Engineer: The surface this nanobody covers on its target, a bacterial BrnT family toxin, runs across several strands, a bit of helix and nearby loops, mixing hydrophobic side chains with acidic ones.

The target sequence is MPSDIVCTVQENYVEHYSLGMEFEWDETKAATNQKKHGVSFEEAKTVFDNPLALIFDDEEHSVDEHREIIIGHSRNNRLLLVSYTERPNAIRIISARLATRREREDYEQNAF

The starting nanobody is EVQLVESGGGLVQAGGSLRLSCVASGITGKLKNMAWYRQPPGNERDWVATIIASVTNYADSVKGRFTVSRDNAKNTLYLQMNSLEPEDTATYYCWDVNRNIWGQGTLVTVSS

Backbone model:
């Protein structure tokens, strides 16, 4: 019996364990995001350790899945916006970028 | 008007357990980033635990003994406290980080 029939459930996603939490993402999207925005998804997940992070619904992209945006400082002390969705056993990171000047001002004034 | 109300505090012997609840009322959305803080007698307010999406984080002093969880259907945040020590004696507050709203606190006293 071929064992490869039993092996894999999600070929495009690699689970990433950090701070006792399970994260997942598409490695191709992570590479594209790093090129485009200068932000790795490894850095993006550290925003979820920040107690001062703020979370908002992404209603424009929440058709068949609940997408949210978290804004907060990463462990590298950069203010990031991270688009993600909750899965039953993981946080799936979709994209990440630096906050714009306006977003930083709104974040610093609690005006989001 | 939005309010957070903690309950479940009380007197417990060392080694015991308590479950704190924080019920949010008057909100027009979901609980997002929520946290538990505590203030020991005569001391400053200290971070205990955070739940951001499904990502939980804990202060080193409570890791492995405390569990934070959230029931979105009831707009309620929980803190399960096990293996309580006298040093856990404090007033426990919940904090809705996005809305910057604190509850009134619930007193936990752990006797030796």
């Amino acid at each position: 019996m071929p064992s490869d029939i039993v092996c894999t459930v999600q070929e495009n996603y690699v689970e990433h364990y950090s701070l006792g939490m399970e994260f997942e993402w598409d490695e191709t999207k992570a590479a594209t995001n790093q090129k485009k925005h200068g932000v790795s998804f490894e850095e993006a997940k550290t925003v979820f350790d920040n107690p001062l992070a703020l979370i908002f619904d992404d209603e424009e992209h929440s058709v068949d899945e609940h997408r949210e945006i978290i804004i907060g400082h990463s462990r590298n002390n950069r203010l990031l916006l991270v688009s993600y969705t909750e899965r039953p056993n993981a946080i799936r990171i979709i994209s990440a970028r630096l906050a714009t000047r306006r977003e930083r001002e709104d974040y610093e004034q609690n005006a989001f | 008007e939005v309010q957070l109300v903690e309950s479940g505090g009380g007197l417990v012997q060392a080694g015991g357990s308590l479950r704190l609840s924080c019920v949010a009322s008057g909100i027009t959305g979901k609980l997002k980033n929520m946290a538990w803080y505590r203030q020991p007698p005569g001391n400053e307010r200290d971070w205990v635990a955070t739940i951001i999406a499904s990502v939980t984080n804990y202060a080193d002093s409570v890791k492995g003994r405390f569990t934070v969880s959230r029931d979105n259907a009831k707009n309620t945040l929980y803190l399960q406290m096990n293996s309580l020590e006298p040093e856990d004696t404090a007033t426990y507050y919940c904090w809705d980080v996005n809305r910057n709203i604190w509850g009134q606190g619930t007193l936990v006293t752990v006797s030796s």

Analyst: The structures here are computed, and so is every verdict on whether a swap helps, hurts or leaves binding alone. Numbering is sequential along each chain, with no antibody scheme.

At the start, the binder's CDR1 forms salt bridges from K32 to target D57 and E68. CDR2 lies against the hydrophobic patch around target F48, and CDR3 follows target residues 52 to 55. Each variant is compared with the reference, meaning the best design so far.

Engineer: Evaluate S54Y with V55Q in CDR2. The serine hydrogen-bonds to target E86, and the valine rests on target M21, F48 and I91.

Analyst: The variant probably underperforms the reference by a wide margin. No reliable pose emerges, so there are no new contacts to read. A polar glutamine may suit that greasy patch poorly, or the tyrosine may be too large.

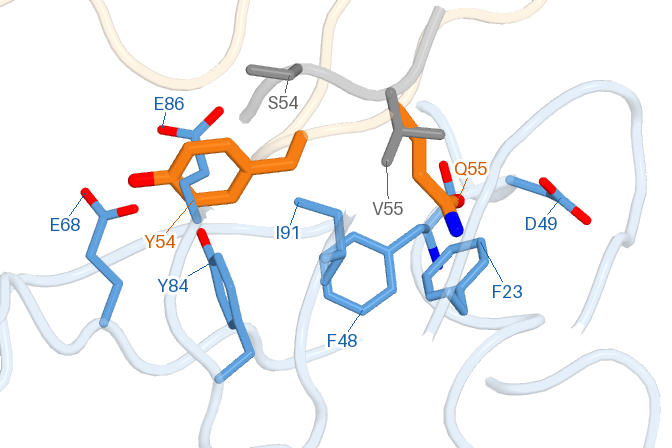
S54Y and V55Q overlaid on the reference pose near target F48, E86 and I91, with old side chains gray, new ones orange and target residues blue. Throughout, dashed lines are the polar contacts of just the one model drawn; the text goes by what most predictions agree on, which may be fewer bonds.

Engineer: Is it predicted to bind better with N33S and I52L? In CDR1, N33 hydrogen-bonds to the backbone of target P51 and A53, while CDR2's I52 touches target F48 and I55.

Analyst: Yes, the prediction is better, and this becomes the reference. Serine keeps the bond to target A53, and leucine keeps the isoleucine's partners. Binder V97 gains contact with target L54, while binder N98 stops packing against target I55. These small trades don't clearly explain the gain.

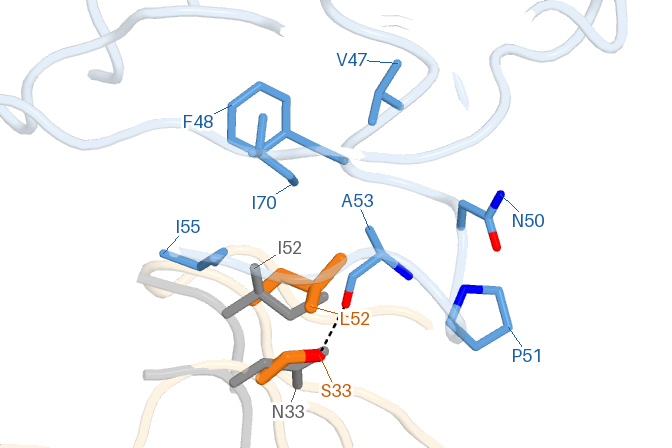
N33S and I52L beside target F48, P51, A53 and I55.

Engineer: What's the outcome of K30Q, S33I and A53R? Binder K30 has no stable partner, S33 bonds to the target backbone, and binder A53 sits against target Y84 and E86.

Analyst: A large predicted reduction, with a different pose. The arginine pairs with target D57 and E68, the glutamine bonds to the backbone of target I55, and the isoleucine meets target F48. The arginine may compete for the acids K32 uses, and isoleucine cannot make the serine's bond.

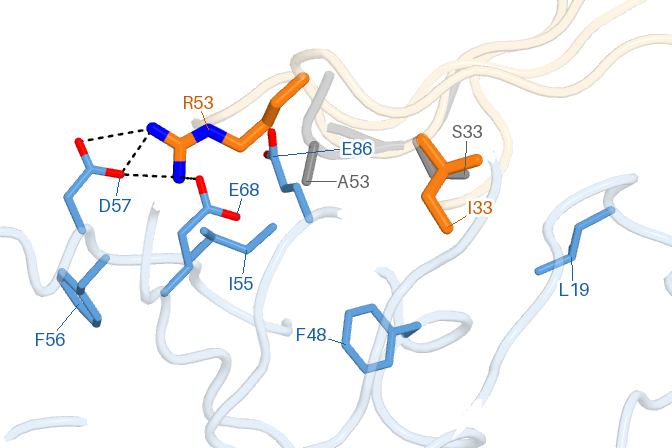
S33I and A53R near target F48, D57 and E68, with the old binder overlaid on the new pose.

Engineer: Evaluate T56Y with N57Y in CDR2. T56 has no lasting contact, while N57 bonds to the backbone of target F48 and touches target D49.

Analyst: It probably falls far short of the reference, and no dependable pose is found. Losing the asparagine is a plausible cause, since a tyrosine ring could hardly make the same close backbone bond.

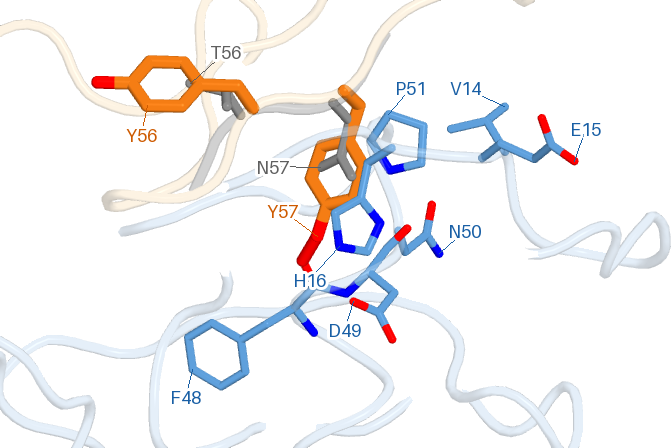
T56Y and N57Y near target H16, F48 and D49.

Engineer: Is the computed binding better with L52V, T56Y and V97S? Binder L52 touches target F48 and I55, T56 is free, and CDR3's V97 lies on target L52 and L54.

Analyst: Yes, the prediction improves, and all three carry forward. The pose shifts. Valine keeps target F48, tyrosine grazes target Y17, and serine bonds to the backbone of target A53. Binder A53 now reaches target F48, and N57 moves its bond from that residue's backbone to target D49. Smaller side chains may let the loops settle differently. Tyrosine at 56 is evidently tolerated here, which casts more suspicion on N57Y.

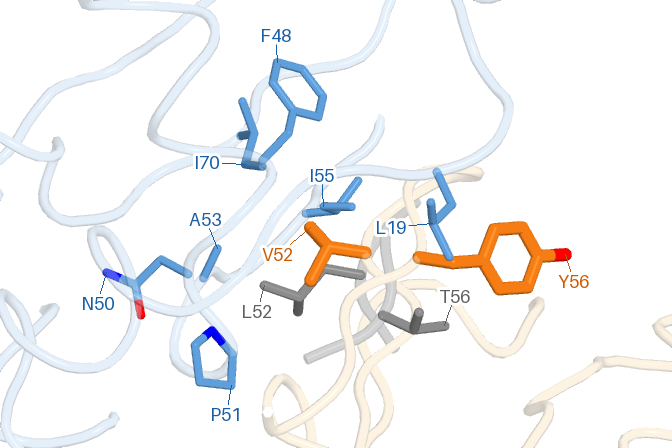
L52V and T56Y near target L19, F48 and I55.

Engineer: What comes of V52Y and V55L? Both binder valines touch target F48, and V55 also meets target F23.

Analyst: A steep drop in predicted binding, with no trustworthy pose. Both swaps add bulk against the same phenylalanine, so crowding is a reasonable guess.

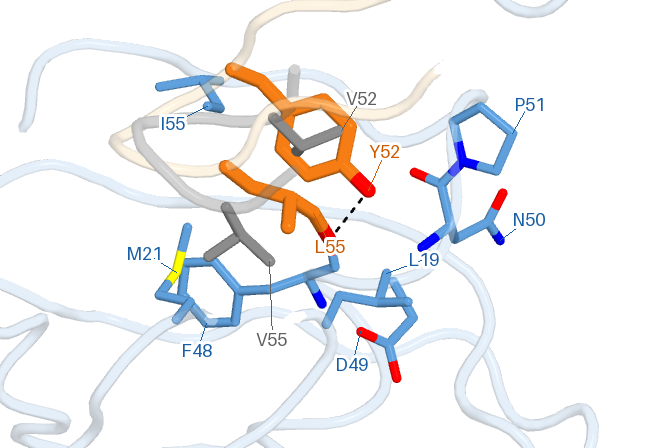
V52Y and V55L around target M21, F48 and I55.

Engineer: Evaluate Y56M with W95I. The tyrosine skims target Y17, and CDR3's tryptophan leans on target L52.

Analyst: It likely does much worse than the reference. Neither new residue holds a contact, and the pose moves. Binder V52 picks up target I55, but S97 loses its bond to target A53. That slippage may matter, though I can't assign it to either swap.

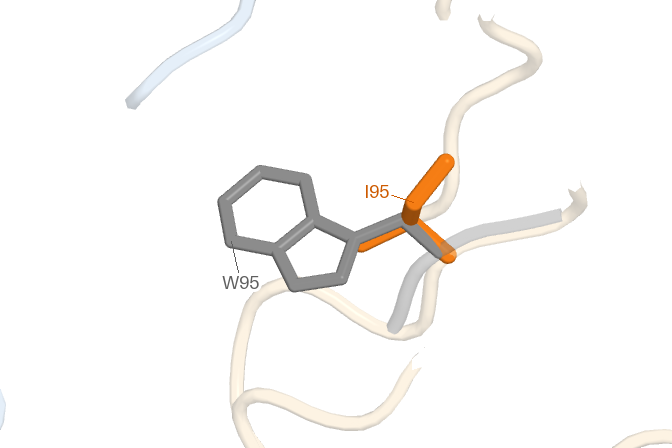
W95I with the old binder overlaid on the new pose, and no target residue near enough to draw.

Engineer: Are V52W and Y58S expected to improve binding? V52 sits on target F48, and Y58, in CDR2, has no regular partner.

Analyst: No, the predicted binding is far worse, and the placement is unreliable. Tryptophan may overfill the space at 52, as tyrosine may have, though neither comes as a lone swap.

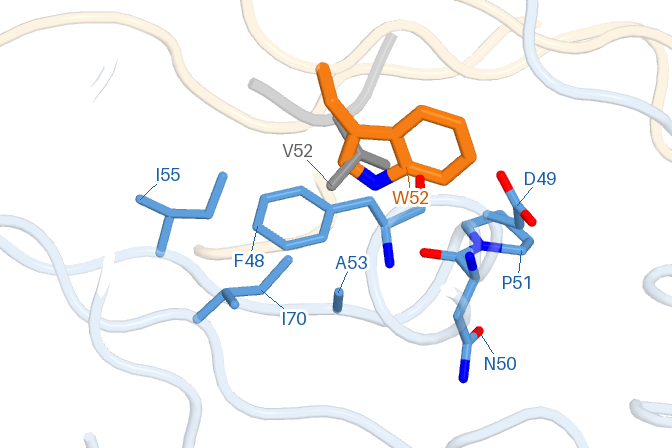
V52W overlaid on the reference pose near target F48, P51 and I55.

Engineer: What's the result of T50I, Y56N and N98H? CDR2's T50 touches target P51 and Y56 brushes target Y17. N98 lies on target L54 and I55 and bonds to the backbone of I55.

Analyst: A large expected loss, without a credible pose. Histidine may miss that backbone bond, or isoleucine may crowd the proline, but the effects can't be separated.

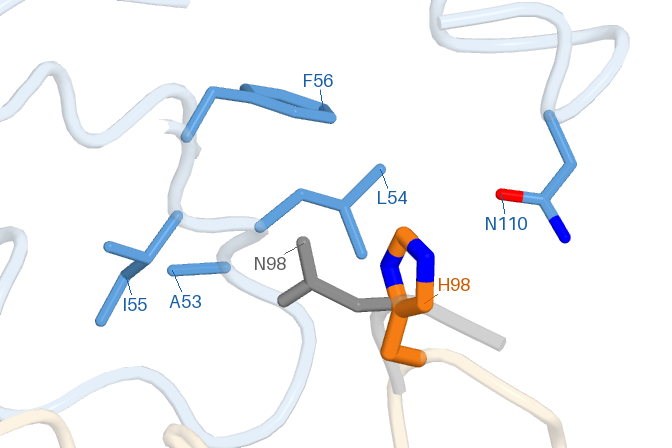
N98H beside target L54, I55 and F56.

Engineer: Evaluate T50A alone, at that contact with target P51.

Analyst: It probably outperforms the reference, and it takes over that role. Alanine still touches the proline, and binder N57 regains its bond to the backbone of target F48. This time the credit belongs to one swap. A methyl group seems to be enough here, and trimming the branch may let CDR2 sit closer.

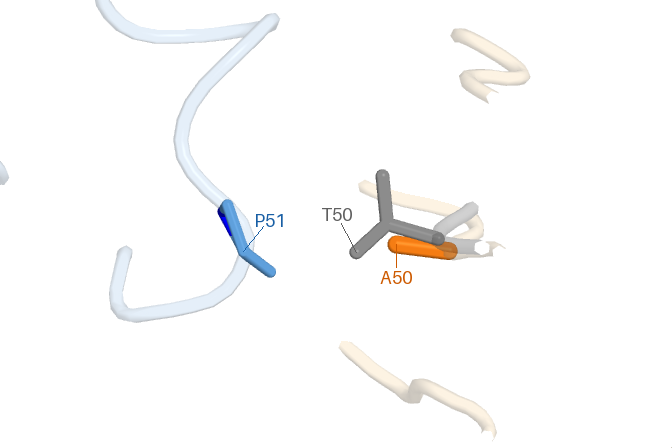
T50A against target P51.

Engineer: Is it expected to bind better with V55D and S97G? V55 rests on target F23 and F48, while S97 touches target L52 and bonds to the backbone of target A53.

Analyst: No, far worse by prediction, with no convincing pose. Burying a charge against aromatic rings is usually costly, and glycine gives up the serine's hydroxyl. Either could be responsible.

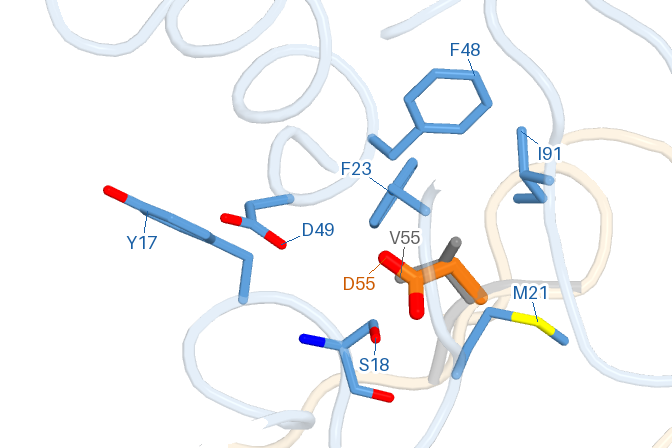
V55D overlaid on the reference pose near target F23, F48 and I91.

Engineer: What happens with S33N, A50T and Y56T, all returns to starting residues? S33 bonds to target A53, A50 touches target P51, and Y56 now grazes target L19.

Analyst: A large computed reduction. Asparagine bonds to the backbone of target P51 and A53, T50 still meets the proline, and T56 finds no partner. Framework residue W47 loses target P51, and N57 loses its bond to target F48. The larger residues at 33 and 50 may hold the binder off the proline, which would fit the T50A result.

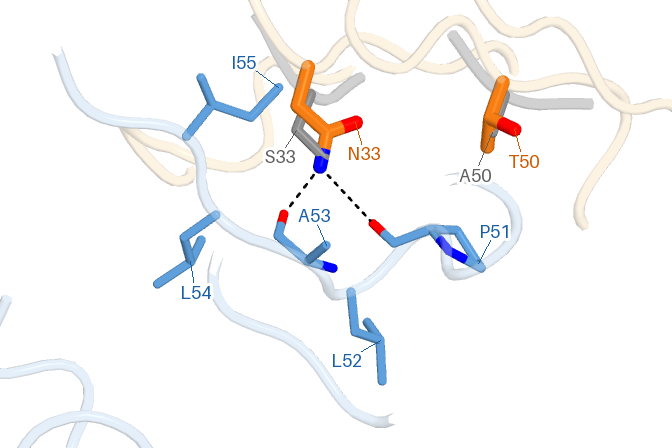
S33N and A50T along target P51, L52 and A53.

Engineer: Evaluate S54I with W95L. The serine hydrogen-bonds to target E86 through both side chain and backbone, and the tryptophan contacts target L52.

Analyst: It probably beats the reference, so both swaps stay. Isoleucine settles against target M21, A90 and I91, while leucine only brushes target L52. S97 moves its backbone bond from target A53 to P51. Covering that hydrophobic spot may be worth more than bonding to the glutamate, although the swaps aren't isolated. A large ring at 95 appears dispensable.

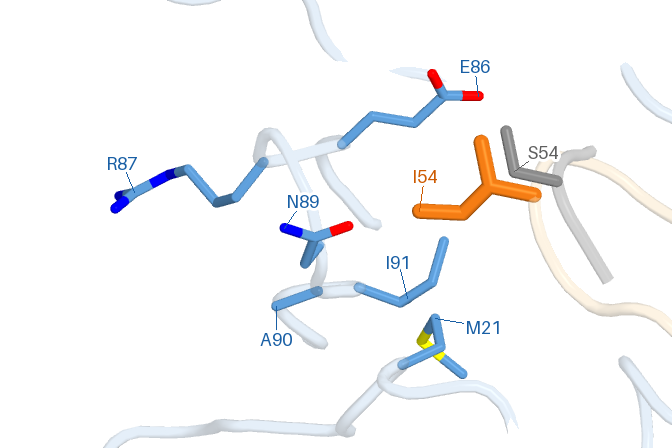
S54I among target M21, E86, A90 and I91.

Engineer: Does N100Y help the modelled binding? That CDR3 asparagine touches target N110.

Analyst: No, it is predicted to be about the same, so N100 stays. Tyrosine touches the same residue and adds no partner, suggesting a forgiving position at the rim.

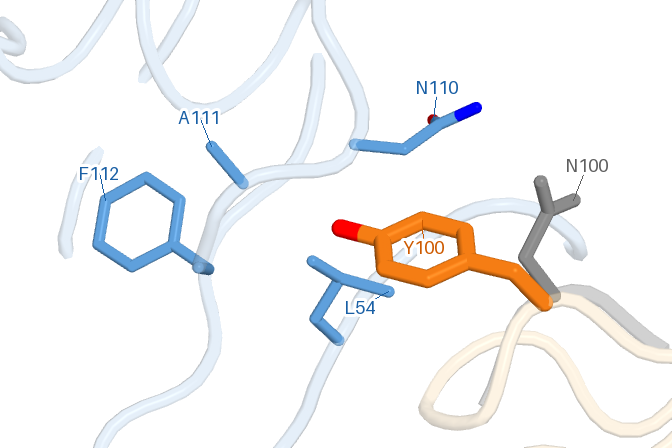
N100Y near target L54, N110 and F112.

Engineer: What's the outcome of I54L and S97D? Binder I54 contacts target M21, A90 and I91. S97 touches target L52 and bonds to the backbone of target P51.

Analyst: A sharp predicted decline, with a shifted pose. Leucine keeps target M21 and I91 but trades A90 for E86. Aspartate makes only glancing contacts, and binder V52 leaves target F48. A charged aspartate cannot donate a hydrogen bond to a backbone carbonyl as serine can, which may explain part of this.

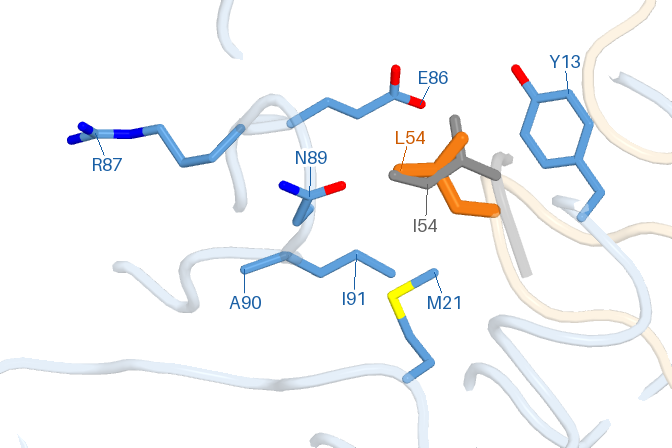
I54L near target M21, E86 and I91.

Engineer: Evaluate S97I with N98F. These CDR3 residues bond to the backbone of target P51 and I55, respectively, and lie along target L52, L54 and I55.

Analyst: It probably trails the reference badly, and no pose is well supported. Neither new side chain can hydrogen-bond, and both are larger. The starting valine shows that a hydrophobic residue can fit at 97, so bulk or the loss of N98 may matter more.

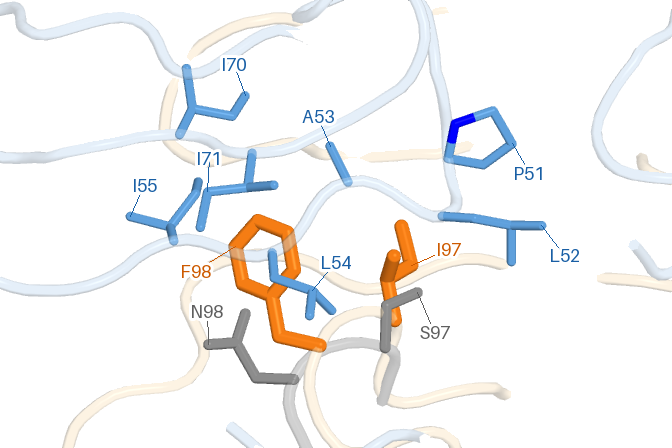
S97I and N98F overlaid on the reference pose along target P51, L52, L54 and I55.

Engineer: Is the predicted binding better with V52T alone? The valine sits against target F48.

Analyst: No, it is modelled as much worse. Threonine only skims F48 and nearby target residues such as I55 and I70. S97 also loses target L52, and N100 loses target N110. Threonine has nearly valine's shape, so the likely problem is a hydroxyl in a largely hydrophobic pocket.

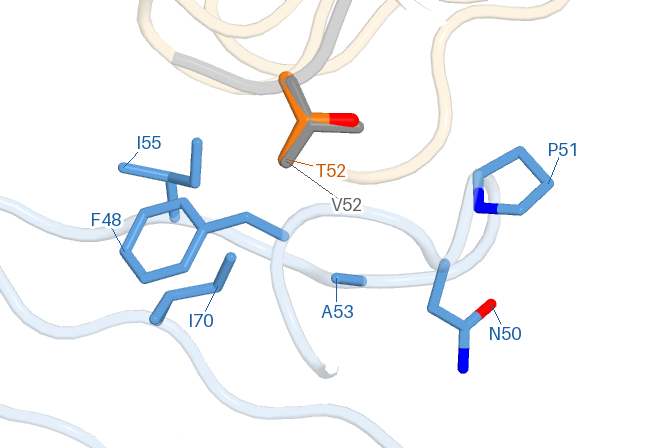
V52T near target F48, I55 and I70.

Engineer: What about V52I with I54S? V52 has that same F48 contact, and binder I54 covers target M21, A90 and I91.

Analyst: A predicted reduction, clear but milder than the previous one. Isoleucine at 52 contacts target N50 and P51 instead of F48, and serine returns to bonding with target E86. Giving up hydrophobic contact at both sites probably outweighs that bond.

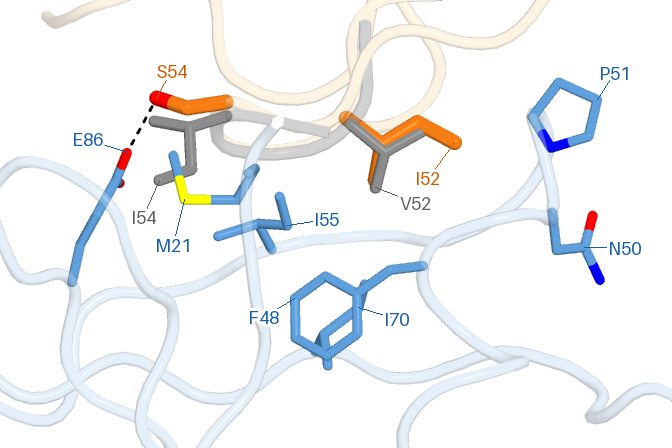
V52I and I54S near target M21, F48, P51 and E86.

Engineer: Evaluate A53T with Y58M. Binder A53 fits against target F48 and Y84, and Y58 has no persistent contact.

Analyst: It probably underperforms the reference considerably. Threonine keeps target F48, exchanges Y84 for I55 and bonds to E86, while methionine grazes target I5. The contacts don't explain so large a drop. Position 53 may be cramped, or Y58 may support the loop.

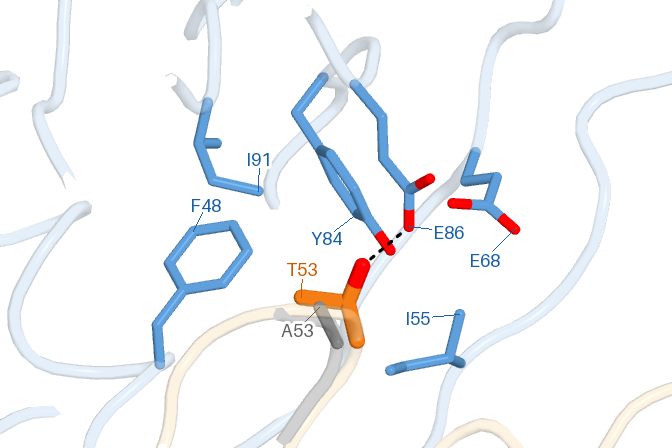
A53T near target F48, I55, Y84 and E86.

Engineer: Which design comes out best overall?

Analyst: The one carrying N33S, T50A, I52V, S54I, T56Y, W95L and V97S. It is predicted to bind far better than the start, with a confidently modelled interface.

Its sequence is EVQLVESGGGLVQAGGSLRLSCVASGITGKLKSMAWYRQPPGNERDWVAAIVAIVYNYADSVKGRFTVSRDNAKNTLYLQMNSLEPEDTATYYCLDSNRNIWGQGTLVTVSS

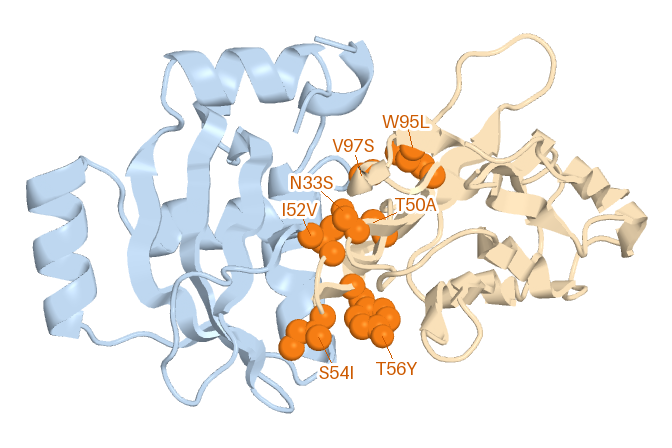
The whole final complex, with the target pale blue, the binder pale orange and side chains that differ from the start as orange spheres.

Engineer: So what does this target want from a binder?

Analyst: The predictions favor compact hydrophobic side chains in CDR2. Binder V52, A53 and V55 surround target F48, A50 joins framework W47 on target P51, and I54 covers target M21, A90 and I91. Around them, they favor small polar residues that bond to the target backbone: S33 to target A53, N57 to target F48, S97 to target P51 and N98 to target I55. Binder K32 keeps its salt bridges to target D57 and E68, though it is never varied. The best design also has tyrosine at 56, whose light contact leaves its role unclear, and position 100 takes asparagine or tyrosine about equally.

They argue against a hydroxyl at binder 52, large rings at 52, 57 or 98, polar or charged residues at 55, and aspartate at 97. Only the cost of V52T and the benefit of T50A rest on lone swaps, so the other preferences are inferences from combined changes.